# A Nanobody Against a HigA Antidote Protein

A phenylalanine on one of the target's helices formed the landmark of the site, its ring lying beside an isoleucine and a proline. The target was a bacterial addiction module antidote protein of the HigA family, and the binder was a nanobody. All structures and binding changes described here were computed predictions, not observations.

Target sequence: METRNNINPRPFQPVSPGCILKEELEARSLPISDFAHKIGLEEFELDKLLNGTLCLSPEIASSLERFLGIPASFWLSLQSAYEEDLDKSDNKGMVRNFLNFVAP

Starting nanobody: EVQLVESGGGVVQPGRSLRLSCAASGFTVSDYSMHWVRQAPGKGLEWIGWIYKYGITYYNPSLKSLVTISRDDSTNTLYLQMNSLRAEDTAIYYCARGEGNSPFSELGYWGKGTLVTVSS

Predicted starting complex, target first:
């Protein structure tokens, strides 16, 4: 597990699966309001999911699989990684790995 | 043996577009998060973005409108499309492989880089 300059660039803050979903919706040209309806969320709930303040639940992951074709397990693994990163941020200086992302 | 070889760098005029390639061997690119990272002269490393399983991408917000990462699984090749290039985009561009079960895992394997110079 080695890098060229012992540097592992990654985002300054932990990245929620909602942030990743937001990028995917943009790439697919899917309007946020239409998408909320299709997955059975109120718009404010989808807004919270996309900004990382609503947990990506197994129910939401299943809806994402049905509509986007990306397995629920993928989304749940991203949620788990996010929660692990948040825990590391509370206990350790995890943000130092994003020197080039936030420090340039 | 894992190898990553970048290509497509060179001198390009401001405002032009450029596509970089990263040929991978020793592993299947679609099984890992694959990243582009750059280092401008006298600056630290700047993370550009990744592409992961199912073609999902994520980008550095400050570069998101200027770059697109794609992958050709049949040739095991990663691409970086850069548009509207400016002098500040002059850098050595690296591709790298994420080492873990998350696209936010450590970057363990790096190519040797390809130089892009944006100059009139």
């Amino acid at each position: 597990m080695e890098t060229r300059n012992n540097i592992n660039p990654r985002p300054f803050q932990p990245v929620s699966p909602g942030c990743i979903l937001k990028e995917e919706l943009e790439a697919r040209s899917l309007p946020i309001s239409d998408f909320a309806h299709k997955i059975g969320l109120e718009e404010f709930e989808l807004d919270k999911l996309l900004n990382g303040t609503l947990c990506l639940s197994p129910e939401i992951a299943s809806s994402l699989e049905r509509f986007l074709g990306i397995p629920a397990s993928f989304w749940l693994s991203l949620q788990s990684a996010y929660e692990e990163d948040l825990d590391k941020s509370d206990n350790k200086g995890m943000v130092r790995n994003f020197l080039n992302f936030v420090a340039p | 043996e894992v190898q990553l070889v970048e290509s497509g760098g060179g001198v390009v005029q401001p405002g032009r577009s450029l596509r970089l390639s990263c040929a991978a061997s020793g592993f299947t690119v679609s099984d890992y998060s694959m990243h582009w990272v750059r280092q401008a002269p006298g600056k630290g490393l700047e993370w550009i973005g990744w592409i992961y399983k199912y073609g999902i991408t994520y980008y550095n917000p400050s570069l998101k409108s200027l770059v697109t990462i794609s992958r050709d699984d049949s040739t095991n090749t990663l691409y970086l499309q850069m548009n509207s290039l400016r002098a500040e985009d002059t850098a050595i561009y690296y591709c790298a492989r994420g080492e873990g079960n998350s696209p936010f895992s450590e970057l363990g394997y790096w190519g040797k880089g390809t130089l892009v110079t944006v100059s009139s």

Residues are numbered sequentially along each chain, not by an antibody scheme. At the start, the binder's CDR2 surrounded that landmark, target Phe74, with Tyr52, Tyr54 and Ile56, and also reached the helix carrying target Ile20 and Glu23. CDR3 and the framework met the target's proline-rich N-terminal loop. Each step mutated the best design so far, called the working design.

## The three CDR loops

Step 1 changed Val29 to Phe in CDR1 and Asn101 to Arg in CDR3. Due to these mutations, the predicted interaction was severely undermined. Neither original residue had held a steady contact, and the variant could not be placed reliably on the target, so contacts did not explain the loss.

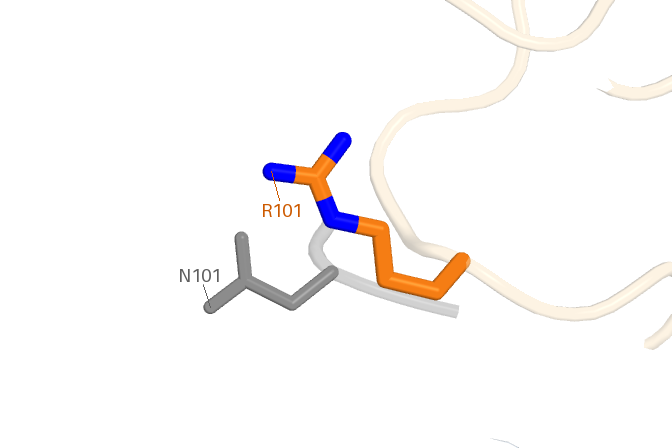
Asn101 to Arg, overlaid on the earlier pose, with the old side chain gray and the new one orange; target residues, blue in other close-ups, are too distant to appear. Each close-up shows one of several predicted models, with close polar atoms joined by dashes; only those that persist from model to model count as bonds in the text.

Step 2 combined Tyr54 to Ser in CDR2 with Phe104 to Arg in CDR3. This mutant was expected to bind less avidly than the working design. Serine gave up the tyrosine's contacts with target Ile70, Pro71 and Phe74. In a shifted pose, arginine spread along the target's loop, hydrogen-bonded to the backbone of its Pro11 and formed a salt bridge with its Asp85. These gains may have been outweighed by the missing ring at 54, or by binder Pro103 leaving target Leu78.

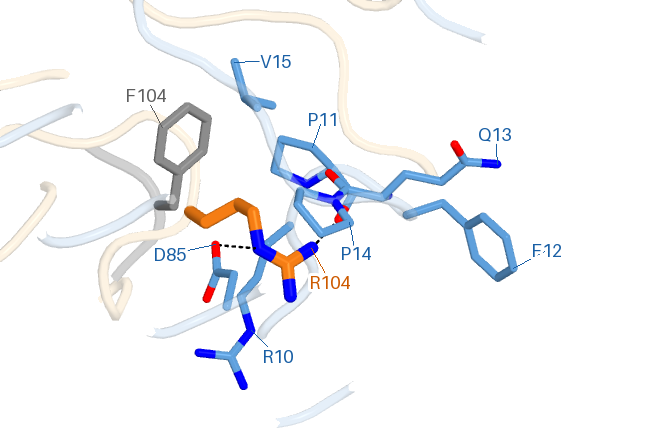
Phe104 to Arg, with target Arg10 through Val15 and Asp85.

In step 3, the variant carrying Tyr54 to Leu and Pro103 to Phe showed much poorer predicted binding. Tyr54 had covered the patch around target Phe74, and Pro103, in CDR3, had rested against target Leu78. No dependable pose emerged, although both replacements were hydrophobic, suggesting that shape also mattered.

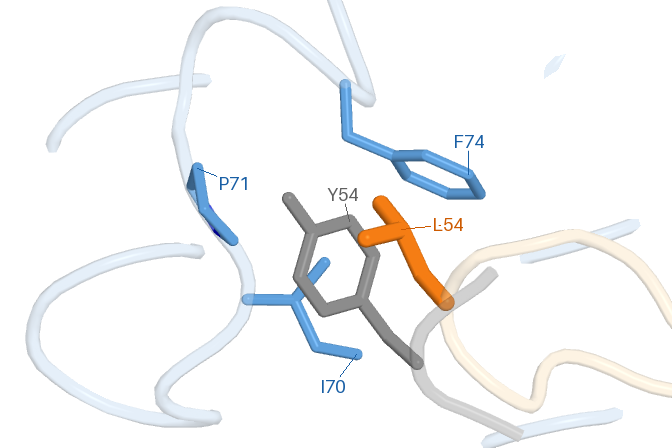
Tyr54 to Leu, overlaid on the earlier pose, with target Ile70, Pro71 and Phe74.

Step 4 changed Gly100 to Asn and Leu107 to Pro, both in CDR3. In the model, this looked like a far worse binder than the working design. Leu107 had lain against target Pro9, while Gly100 had no steady partner. The new pose was uncertain, but both mutations restrict the backbone and could have distorted the loop.

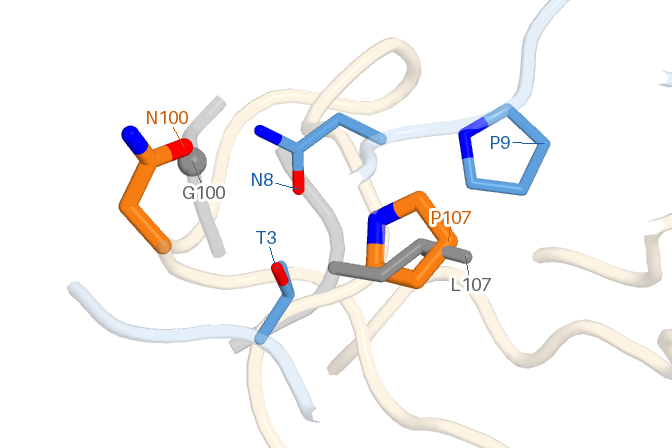
Leu107 to Pro and Gly100 to Asn, overlaid on the earlier pose, with target Thr3, Asn8 and Pro9.

## CDR2 and the helical face

With Tyr54 to Lys and Tyr58 to Ile in place in step 5, the binder was predicted to fall far short of the working design. Tyr58 had spanned target Val15, Cys19, Ile20 and Glu23, and Tyr54 the Phe74 patch. Without these two broad CDR2 rings, the model found no convincing placement.

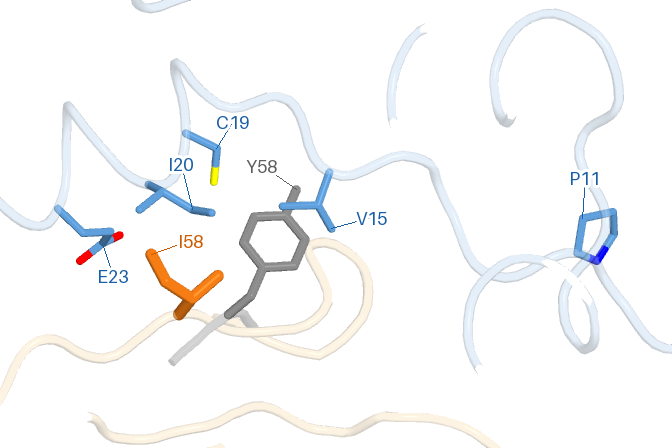
Tyr58 to Ile, with target Pro11, Val15, Cys19, Ile20 and Glu23.

Step 6 changed only Ile56 to Tyr, and due to this mutation the modelled interaction was greatly weakened. The isoleucine had fitted among target Glu24, Ile70 and Phe74. No trustworthy pose remained, perhaps because the larger ring could not occupy that space.

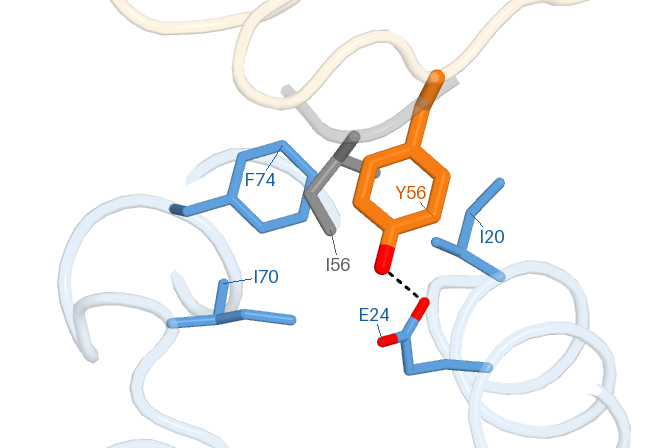
Ile56 to Tyr, with target Ile20, Glu24, Ile70 and Phe74.

The mutant of step 7, Ser33 to Ile in CDR1 with Gly55 to Glu in CDR2, was expected to bind far less avidly than the working design. Neither position had engaged the target steadily, and the new complex was ill defined. Contacts offered no explanation, though losing glycine may have strained CDR2.

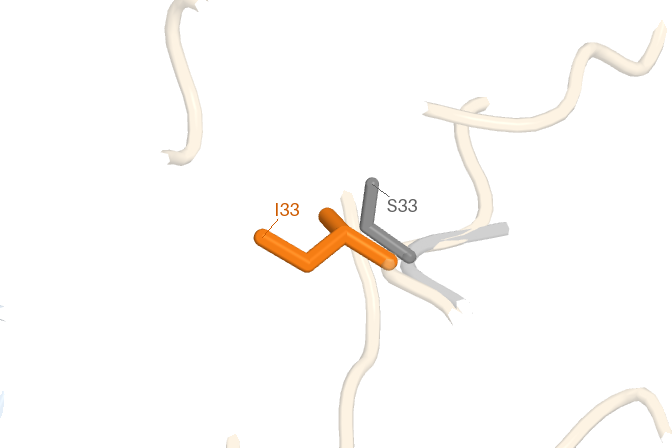
Ser33 to Ile, with no target residue near enough to draw.

Step 8 paired Lys53 to Ser in CDR2 with Glu106 to Ser in CDR3. The variant showed poorer computed binding. Ser53 settled against target Phe74, which the lysine had only grazed, but Ser106 nearly lost the glutamate's contact with target Asn8. The pose shifted, and framework Trp110 left target Arg4, so a looser hold on the N-terminal loop was a plausible cause.

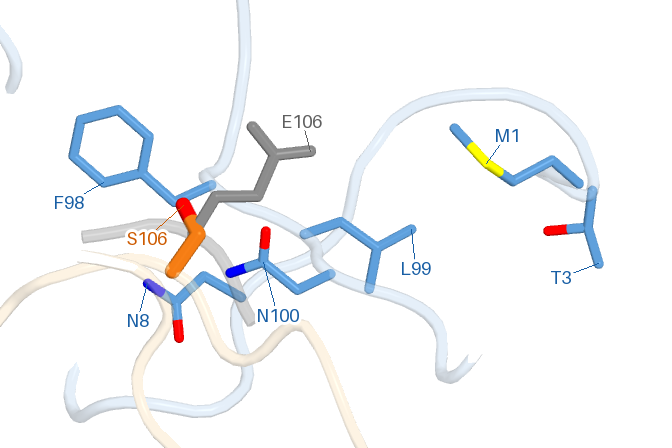
Glu106 to Ser, with target residues including Met1, Thr3 and Asn8.

## Positions 54 and 104 and their neighbours

Step 9 changed Tyr54 to Phe and Phe104 to Tyr. In the model, this looked like a better binder than the working design, and both mutations were carried forward. Phe54 kept the contacts with target Ile70, Pro71 and Phe74, a nonpolar patch with little apparent use for a hydroxyl. As the pose shifted, position 104 moved from target Pro11 and Val15 to Pro14, and binder Lys53 closed against target Phe74. Neither mutation could be credited alone.

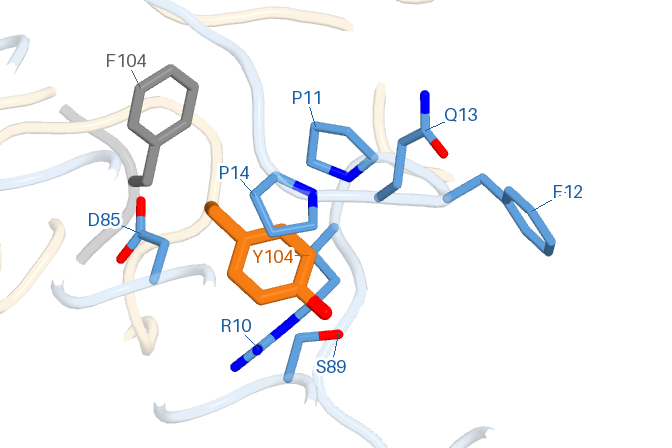
Phe104 to Tyr, with target Arg10 through Pro14, Asp85 and Ser89.

Step 10 introduced Ile56 to Ala in CDR2 and Ser105 to Asp in CDR3. Due to this pair, the predicted interaction was badly undermined, leaving no reliable pose. Alanine was probably too small to replace isoleucine among target Glu24, Ile70 and Phe74. Ser105 had brushed target Arg10, but placing a negative charge there did not rescue the variant.

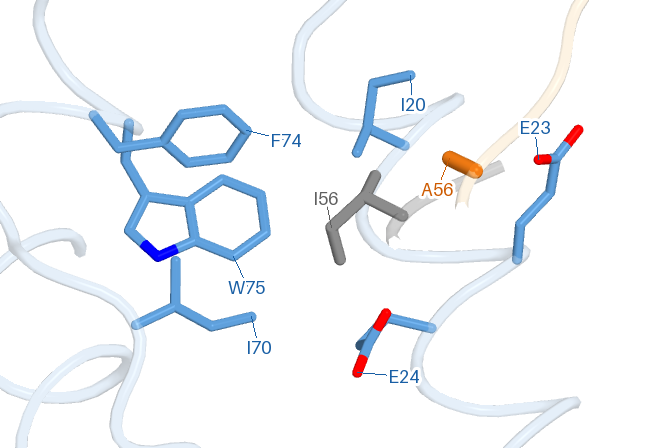
Ile56 to Ala, with target residues including Glu24, Ile70 and Phe74.

The Tyr104 to Ala mutant of step 11 was expected to bind less avidly than the working design. Alanine touched target Asp85 but lost the contact with target Pro14. Aromatic rings stack well against proline, and this single mutation suggested that the ring was contributing.

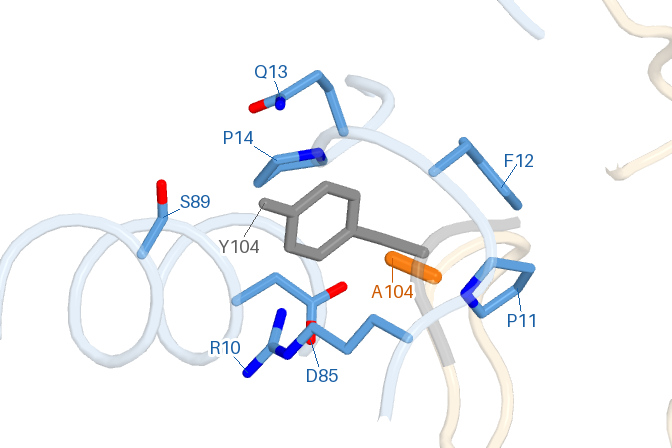
Tyr104 to Ala, with target Arg10 through Pro14, Asp85 and Ser89.

In step 12, the CDR3 variant Ser102 to Ala showed much poorer predicted binding. The serine had only skimmed target Ala81, yet without its hydroxyl the binder could not be positioned with confidence. So faint a contact did not account for the result, and a polar role for the hydroxyl remained a possibility.

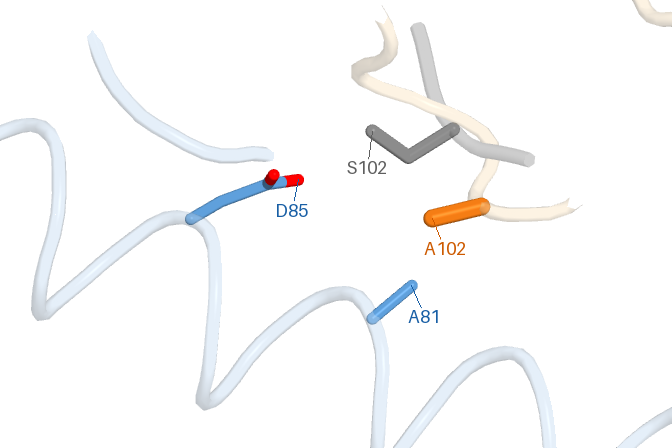
Ser102 to Ala, overlaid on the earlier pose, with target Ala81 and Asp85.

Step 13 combined Thr57 to Asn in CDR2 with Pro103 to Thr in CDR3. As modelled, this looked like a much worse binder than the working design. In a shifted pose, Asn57 grazed target Ile20 as well as Glu23. Thr103 met target Pro11, whereas the proline by then had no steady partner. Added contact did not explain a loss, but proline's rigidity may have supported the loop.

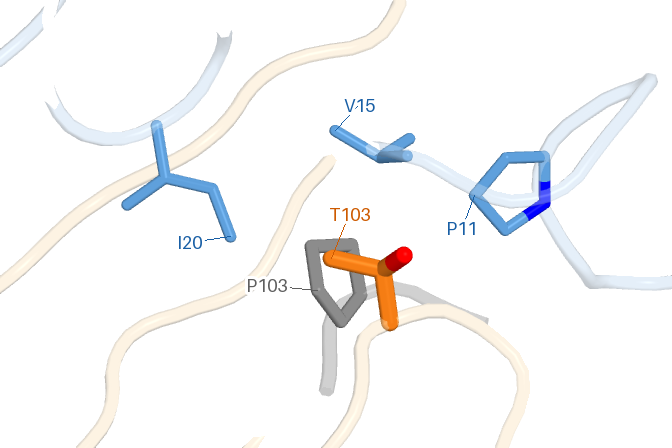
Pro103 to Thr, with target Pro11, Val15 and Ile20.

With Phe54 to Val and Leu107 to Ile in place in step 14, the binder was predicted to underperform the working design by a wide margin. The pose moved, and Val54 retained target Ile70 but no longer reached Pro71 or Phe74. Ile107 kept only a trace of leucine's contact with target Pro9. Both beta-branched replacements seemed to fit less closely.

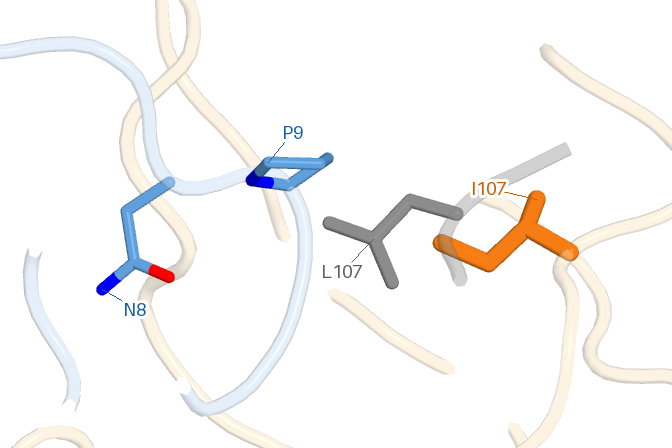
Leu107 to Ile, with target Asn8 and Pro9.

## Position 58 and the Ile20 helix

Step 15 changed Lys53 to Val and Tyr58 to Ile. Due to these CDR2 mutations, the computed interaction was sharply weakened, and the pose became uncertain. Lys53 had leaned on target Phe74, and Tyr58 on target Val15 and the adjoining helix. As in step 5, isoleucine at 58 came with another mutation, obscuring its share.

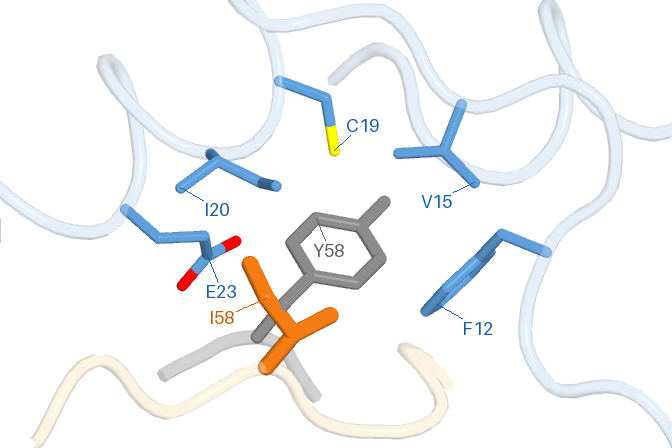
Tyr58 to Ile, with target Phe12, Val15, Cys19, Ile20 and Glu23.

Step 16 changed Tyr58 to Lys alone. This mutant was expected to bind far less avidly than the working design. Lysine might in principle have paired with target Glu23, but no credible complex formed. The tyrosine's flat face probably suited target Val15, Cys19 and Ile20 better than a flexible, charged chain.

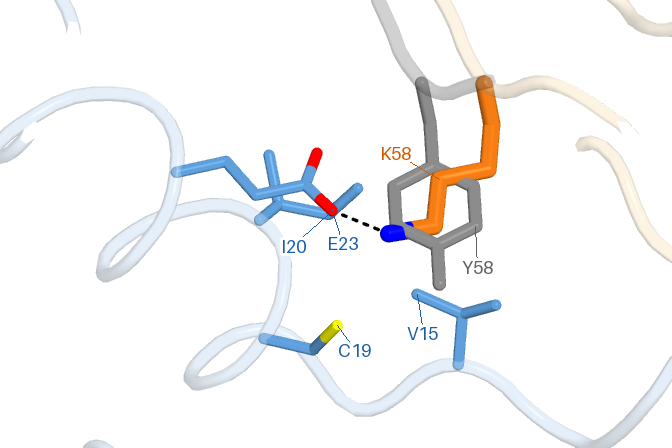
Tyr58 to Lys, with target Val15, Cys19, Ile20 and Glu23.

## Along CDR3

In step 17, the variant with Leu107 to Ala and Gly108 to Ala showed far poorer modelled binding. Ala107 scarcely reached target Pro9, and position 108 stayed without a steady partner. The pose shifted, and binder Tyr58 lost target Cys19. As in step 14, a weakened contact with Pro9 accompanied the decline.

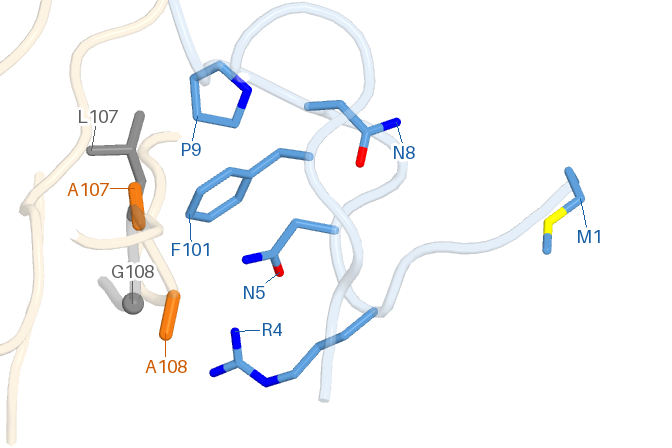
Leu107 to Ala and Gly108 to Ala, with target residues including Arg4, Asn8 and Pro9.

Step 18 joined Ile56 to Tyr with Tyr104 to Ser. In the prediction, this looked like a far worse binder than the working design, with no secure placement. It repeated the mutation of step 6 beside target Phe74 and removed the ring that met target Pro14, so both changes may have contributed.

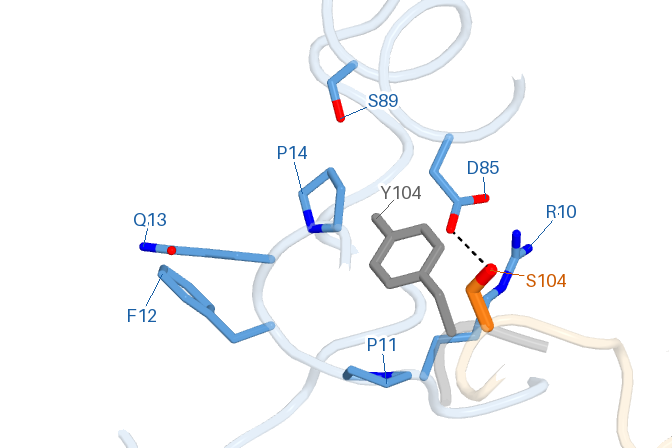
Tyr104 to Ser, with target Arg10 through Pro14, Asp85 and Ser89.

With Asn101 to Ile in place in step 19, the binder was predicted to outperform the working design, and the mutation was kept. Asparagine had made no steady contact, whereas isoleucine lay against target Ser77, Leu78 and Ala81. Binder Glu106 also regained target Asn8. A hydrophobic side chain apparently suited this largely nonpolar stretch of helix.

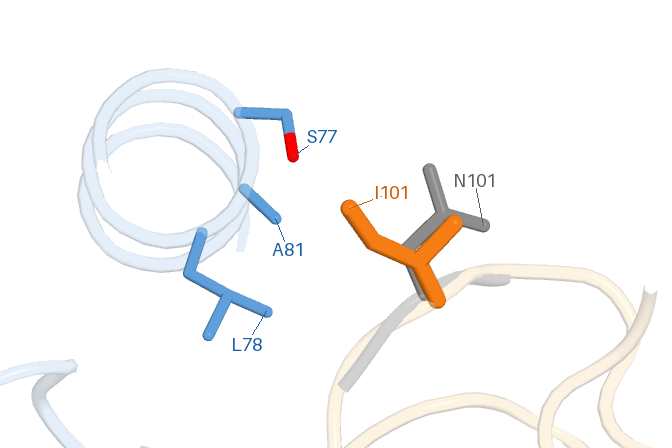
Asn101 to Ile, with target Ser77, Leu78 and Ala81.

## The interface as a whole

The best design came from step 19 and carried Tyr54 to Phe, Asn101 to Ile and Phe104 to Tyr. Its predicted binding was far better than that of the starting nanobody, and its interface was modelled with confidence.

Final nanobody: EVQLVESGGGVVQPGRSLRLSCAASGFTVSDYSMHWVRQAPGKGLEWIGWIYKFGITYYNPSLKSLVTISRDDSTNTLYLQMNSLRAEDTAIYYCARGEGISPYSELGYWGKGTLVTVSS

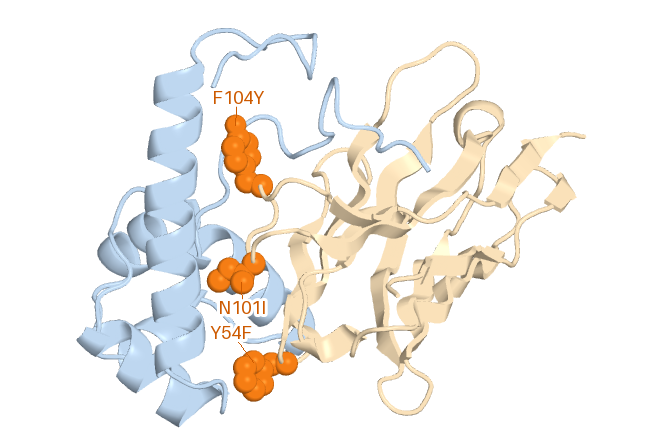
The final complex, with the target pale blue, the binder pale orange and the side chains that differ from the start as orange spheres.

In CDR2, the predictions favored an aromatic ring at 54 and isoleucine at 56 against the target's Phe74 patch, with tyrosine at 58 across the Ile20 helix. Nearby, framework Lys64 formed salt bridges with target Glu23 and Glu26, though it was never varied.

In CDR3, they favored isoleucine at 101 against target Leu78, an aromatic ring at 104 beside target Pro14, and leucine at 107 on target Pro9. They also favored serine at 102, which in the final model hydrogen-bonded to target Asp85.

The predictions disfavored tyrosine at 56, lysine at 58, and alanine at 102 or 104. Less certainly, since these came in pairs, they disfavored nonaromatic residues at 54 and replacement of Leu107, Pro103 or the loop glycines. Overall, they favored closely fitted hydrophobic and aromatic side chains, and no variant that introduced a charged residue came out ahead.